Researcher: A phenylalanine on a strand near the target's C-terminus marks this site, a nonpolar surface with several glutamates nearby. The target is the peptidase C39 domain of SunT, the sublancin-168-processing and transport protein of Bacillus subtilis.

The target sequence is QFNSHDCGLACISSILKFHNLNYGIDFLLDLIGDKEGYSLRDLIVIFKKMGIKTRPLELQENKTFEALKQIKLPCIALLEGEEYGHYITIYEIRNNYLLVSDPDKDKITKIKKEDFESKFTNFILEI

The starting 77-residue minibinder is QDIIELFGEDGYEPTPENQAALLPVLERYLARLERRPGSSPARERRIRRLREAIDLMRNGPEAVTEEEFDAIFAPPA

In silico complex, binder last:
């Protein structure tokens, strides 16, 4: 799997689970279809089909973490990837790191703010 | 001020108005990538695709395909 081609769907599943809604990847695939990768627009469409409003956002460069604190969490962030973009779910913003769910891993992990900024595209989906 | 909403509630559709609103978003993203230190084949591909998309939106037909509209946020193949 190139960059976990369902990473966007995994992030949606994580958001739903945080809100006590139990929908797995197979369900989400039935809604949007199997694709090489999922755009931010694709994620918006999936949520809309489930009756869930979202806000796609662009954060200004110089104030990333100040801006993130204004965003309803958990949210989905788009990072640069090796072959494709890479989505993560952000649960918390702490002093030195973010708590995230990375679809390439089976658990919630910490990412240093510096490491996040080095790959962050400044695009966010707020749910 | 710190946060720009990209599409209104129904702004994600590939209409001429939404495509026109997307152009400055693409221009800002391209500028950010060009300023970012280092390079990689993936970033170079993204920059090339952004330049192509921007050119298409400035100089091409009034409407672009759904695939072209998605190119900004989708992982490149």
């Amino acid at each position: 799997q190139f960059n976990s081609h369902d990473c966007g769907l995994a992030c949606i599943s994580s958001i739903l689970k945080f809100h006590n809604l139990n929908y797995g990847i197979d369900f989400l695939l039935d809604l949007i279809g199997d694709k090489e990768g999922y755009s931010l627009r694709d994620l918006i469409v999936i949520f809309k089909k489930m009756g869930i409003k979202t806000r796609p956002l662009e954060l200004q460069e110089n104030k990333t973490f100040e801006a993130l604190k204004q965003i309803k969490l958990p949210c989905i962030a788009l990072l640069e990837g090796e072959e494709y973009g890479h989505y993560i779910t952000i649960y918390e913003i702490r002093n030195n790191y973010l708590l995230v769910s990375d679809p390439d891993k089976d658990k919630i992990t910490k990412i240093k703010k510096e490491d996040f900024e080095s790959k962050f595209t400044n695009f966010i989906l707020e749910i | 001020q710190d946060i720009i909403e990209l599409f209104g509630e129904d702004g994600y559709e590939p209409t001429p108005e939404n495509q026109a609103a997307l152009l400055p978003v693409l221009e800002r993203y391209l500028a950010r990538l060009e300023r970012r230190p280092g390079s990689s084949p993936a970033r170079e591909r993204r920059i090339r695709r952004l330049r192509e998309a921007i050119d298409l939106m400035r100089n091409g037909p009034e409407a672009v395909t759904e695939e072209e509209f998605d190119a900004i946020f989708a992982p490149p193949a």

What does leucine in place of the binder's Pro76 do?

Modeller: Every structure and binding effect here is computed, and none is measured. This substitution is predicted to be helpful. In the binder's tail, proline rests against target Tyr84, while leucine also reaches Glu36 and Gly37, so broader packing may explain the gain. This design becomes the parent, the best so far, on which the next step builds.

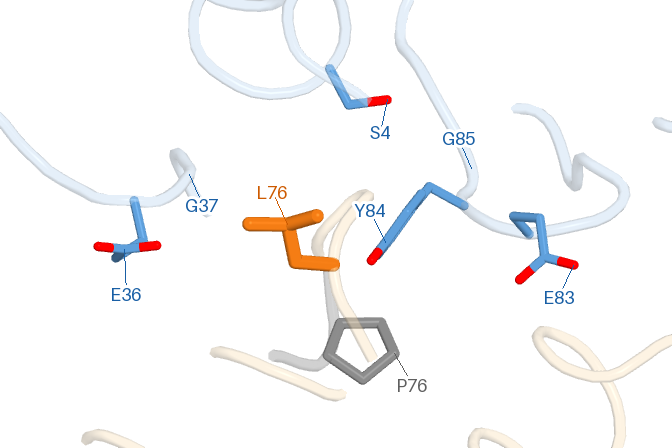
Leucine in place of Pro76 near target Glu36, Gly37 and Tyr84, with the old side chain gray, the new orange and target residues blue. Only one of the repeated predictions is pictured each time, with dashes for its possible hydrogen bonds; the text goes by what most predictions agree on, which may be fewer bonds.

Researcher: And lysine in place of Val25, in the first helix?

Modeller: The predicted effect is negative, so valine stays. Valine lies against target Phe123, whereas lysine leaves that ring and only grazes Glu58, apparently giving up nonpolar packing without earning a salt bridge.

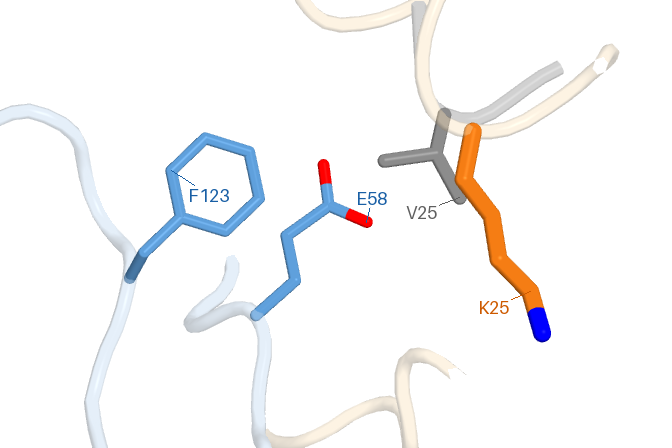
Lysine in place of Val25, with target Glu58 and Phe123.

Researcher: What about phenylalanine in place of Ile4, on the binder's strand?

Modeller: It is probably a poorer predicted binder and is set aside. The backbone hydrogen bond to target Glu58 survives and the ring adds contact with Gln60, but binder Glu5 loses its salt bridge to target Arg55, which may outweigh that.

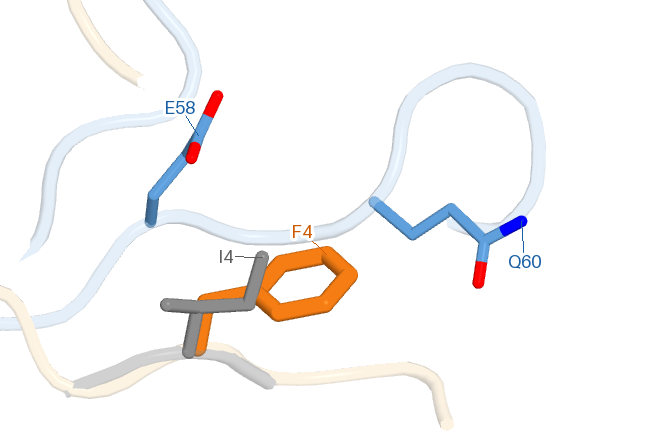
Phenylalanine in place of Ile4, with target Glu58 and Gln60.

Researcher: Suppose we combine asparagine in place of Asp2, tyrosine in place of Pro14 and tryptophan in place of Tyr29?

Modeller: The predicted effect is probably negative, and the parent stands. Neutral asparagine loses aspartate's salt bridge to target Lys63. Tyrosine only brushes target Arg41, where the loop's proline sits snugly, while tryptophan keeps the contacts with target Thr121 and Phe123. No single substitution can be blamed.

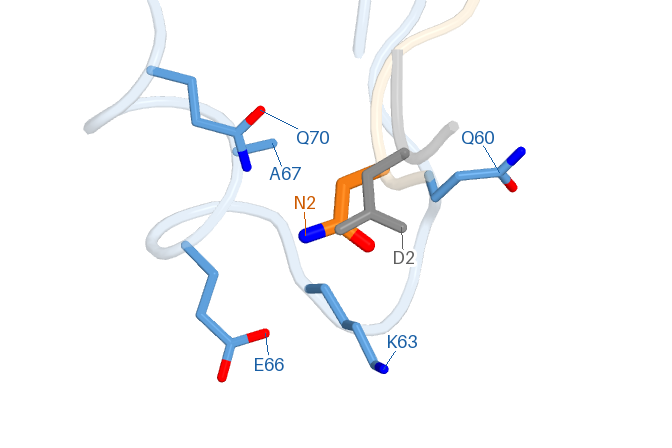
Asparagine in place of Asp2, with target Gln60, Lys63 and Ala67.

Researcher: How does phenylalanine in place of Val25 fare?

Modeller: It is predicted to be harmless but no improvement, so valine remains. The ring keeps target Phe123 and adds Glu58, though binder Leu6 loses its own contact with Phe123. Set beside lysine, this suggests that nonpolar character matters more here than size.

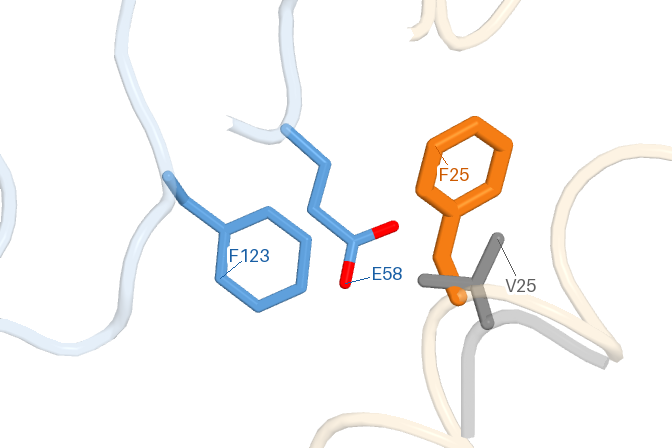
Phenylalanine in place of Val25, with target Glu58 and Phe123.

Researcher: And tyrosine in place of Ser40, in the loop after the first helix?

Modeller: The predicted effect is neutral, leaving the parent unchanged. Either side chain touches target Glu82, and the larger one finds no further partner.

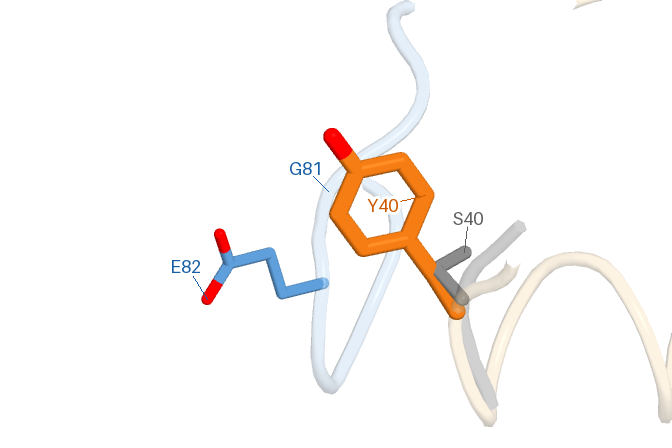
Tyrosine in place of Ser40, with target Gly81 and Glu82.

Researcher: What happens with tyrosine in place of Leu76?

Modeller: That is probably a poorer predicted binder, so leucine stays. The residue leaves target Glu36, Gly37 and Tyr84 for Leu78 and Phe123, and its backbone hydrogen-bonds to Tyr87. These reasonable-looking contacts don't explain the result.

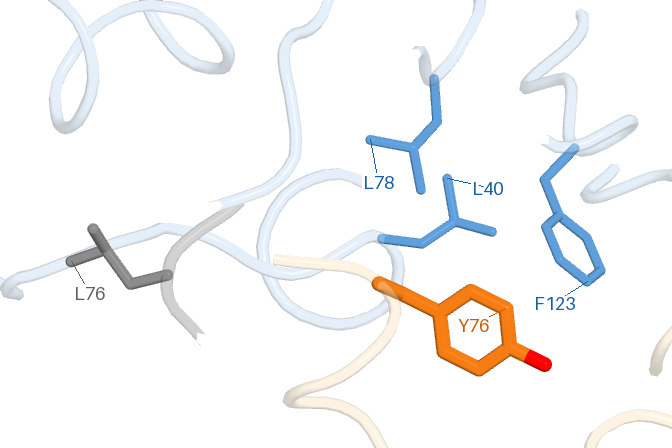
Tyrosine in place of Leu76, with target Leu40, Leu78 and Phe123 and the old binder overlaid on the new pose.

Researcher: And phenylalanine in place of Ala74, in the third helix?

Modeller: This is a better predicted binder and becomes the parent. Alanine touches target Ser39, whereas phenylalanine meets Tyr84. Pairing two aromatic side chains plausibly buries more surface than a methyl group can.

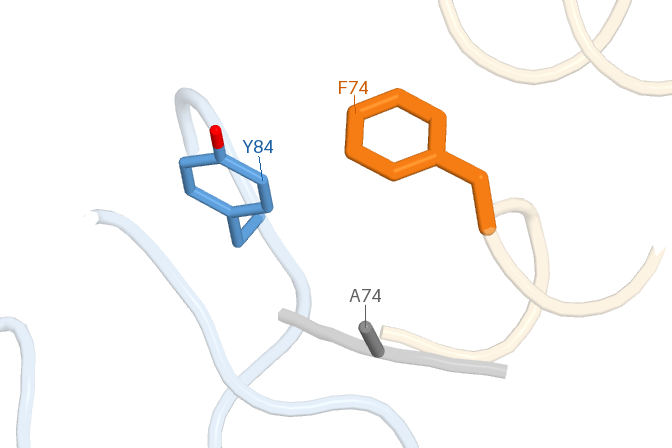
Phenylalanine in place of Ala74, with target Tyr84 and the old binder overlaid on the new pose.

Researcher: What about phenylalanine in place of Tyr29, in the first helix?

Modeller: It is predicted to be very harmful, and the parent stands. Without its hydroxyl, the ring keeps target Phe123 but loses Thr121, and the binder shifts on the target. That rearrangement may matter more than the local loss.

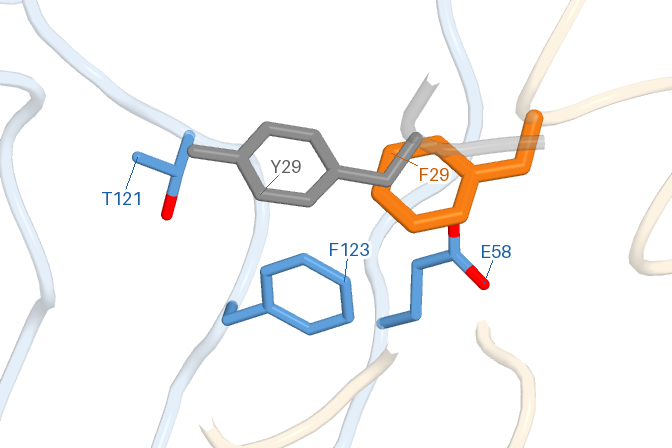
Phenylalanine in place of Tyr29, with target Glu58, Thr121 and Phe123.

Researcher: And asparagine in place of Arg35, at that helix's end?

Modeller: The predicted effect is neutral, and arginine is retained. Its salt bridge to target Glu61 disappears, and asparagine finds no lasting partner, so that bridge alone seems dispensable.

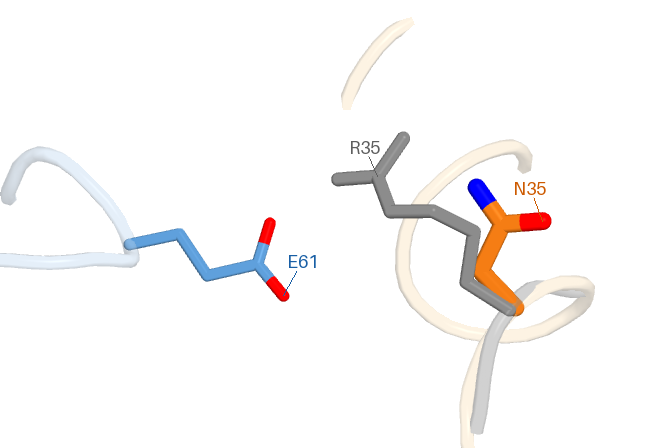
Asparagine in place of Arg35, with target Glu61.

Researcher: What comes of phenylalanine in place of Tyr29, threonine in place of Ser40 and leucine in place of Ala63 together?

Modeller: The predicted effect is positive, and all three enter the parent. This time Phe29 touches both target Thr121 and Phe123, as tyrosine does. Loop positions 40 and 63 make no stable target contact before or after. Binder Arg45 gains a salt bridge to target Glu83, while binder Glu66 loses one to target Arg41. Since Phe29 alone fares badly, its context seems to matter, but the contacts don't reveal how.

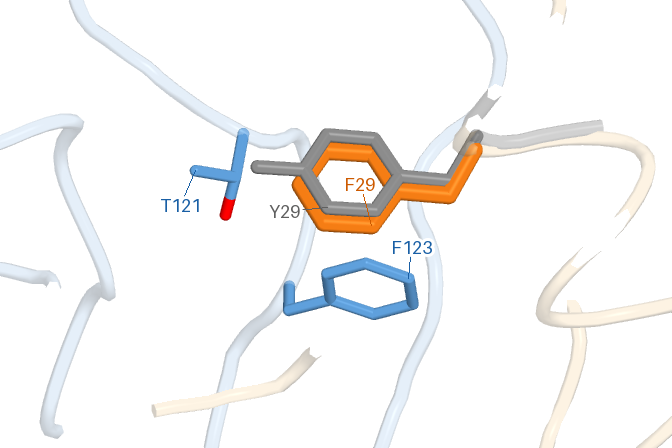
Phenylalanine in place of Tyr29, with target Thr121 and Phe123.

Researcher: How about isoleucine in place of Arg28, isoleucine in place of Arg35 and asparagine in place of Asp70?

Modeller: This step gives a far poorer predicted binder and is dropped. In the parent, these helical residues form salt bridges with target Glu58, Glu61 and Arg41, respectively. The variant cannot be placed reliably, so its contacts are unknown. Removing several charge pairs at once may be the cause.

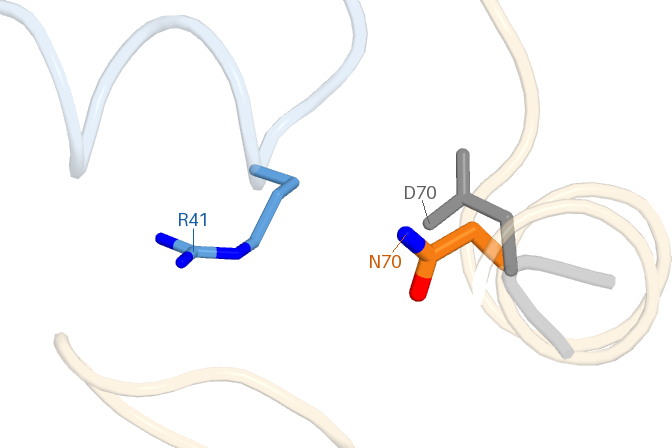
Asparagine in place of Asp70, with target Arg41 and the old binder overlaid on the new pose.

Researcher: And asparagine in place of Ile3, on the strand?

Modeller: It is predicted to be harmful, so isoleucine stays. Isoleucine nestles among target Leu57, Ala67, Gln70 and Ile71. Asparagine instead touches Leu59 and hydrogen-bonds to the Gln60 backbone, while binder Asp2 loses its own bond there. A polar amide seems ill suited to that largely nonpolar patch.

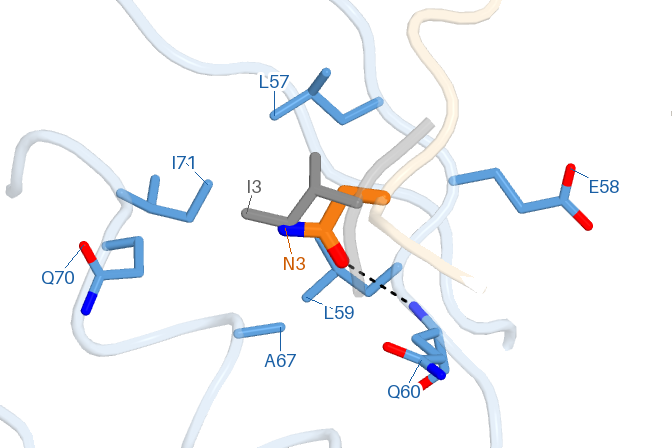
Asparagine in place of Ile3, with target Leu57, Leu59, Gln60, Ala67 and Ile71.

Researcher: What does methionine in place of Leu76 do?

Modeller: The predicted effect is negative, and leucine is kept. In the current parent, Leu76 lies against target Leu40 and Phe123, its backbone hydrogen-bonded to Leu40 and Tyr87. Methionine lies along Gly37, Tyr38, Tyr84, Gly85 and Tyr87 without those bonds, and binder Ala77 loses its backbone bond to target Gly85. Branched leucine may seat the tail better.

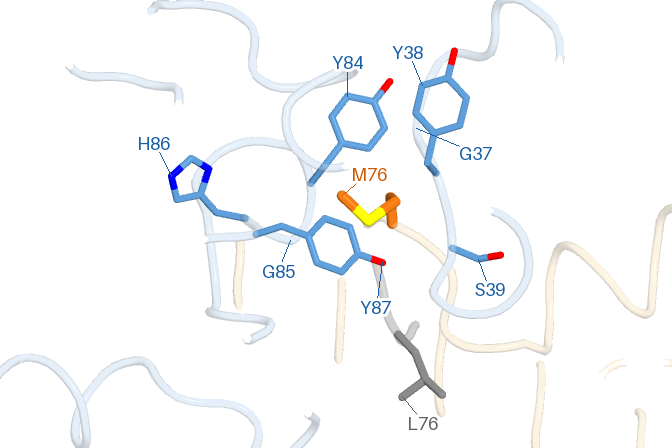
Methionine in place of Leu76, with target Gly37, Tyr38, Tyr84 and Tyr87 and the old binder overlaid on the new pose.

Researcher: And arginine in place of Pro14?

Modeller: It is predicted to be harmless, without a gain, and isn't kept. Both residues merely skim target Arg41, so this loop position probably contributes little here.

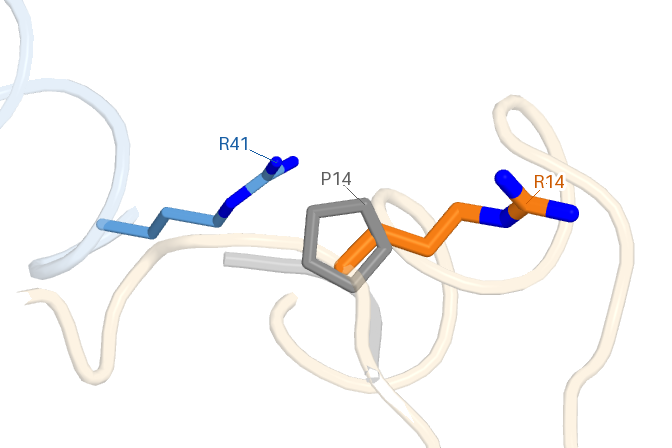
Arginine in place of Pro14, with target Arg41.

Researcher: Which design comes out best overall?

Modeller: The one carrying Phe29, Thr40, Leu63, Phe74 and Leu76. It is a far better predicted binder than the start, with a confidently modelled interface.

Its sequence is QDIIELFGEDGYEPTPENQAALLPVLERFLARLERRPGSTPARERRIRRLREAIDLMRNGPELVTEEEFDAIFFPLA

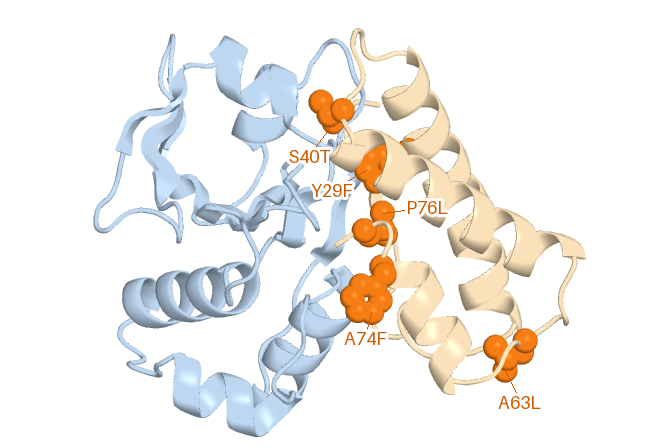
The whole final complex, with the target pale blue, the binder pale orange and side chains that differ from the start as orange spheres.

Researcher: So what does this target want from a binder?

Modeller: The predictions favor nonpolar anchors supported by backbone hydrogen bonds. Binder residues 2, 4 and 6 pair with the target backbone at Gln60, Glu58 and Pro56, while hydrophobic Ile3 fills the neighboring patch. Binder Leu6, Val25, Phe29 and Leu76 gather around target Phe123, and binder Tyr12 lies along the target helix from Arg41 to Lys48. Leucine is the best residue tried at 76, and phenylalanine beats alanine at 74, although its final partner is target Gly37 rather than Tyr84.

Around those anchors, the models favor complementary charge: binder Arg28 and Arg32 meet target Glu58, binder Arg36 and Arg43 meet target Glu80, and binder Asp70 meets target Arg41. They argue against asparagine at 3, lysine at 25, methionine or probably tyrosine at 76, and stripping several salt bridges together. Phe29 is favored only alongside its companion substitutions, so it should not be copied alone.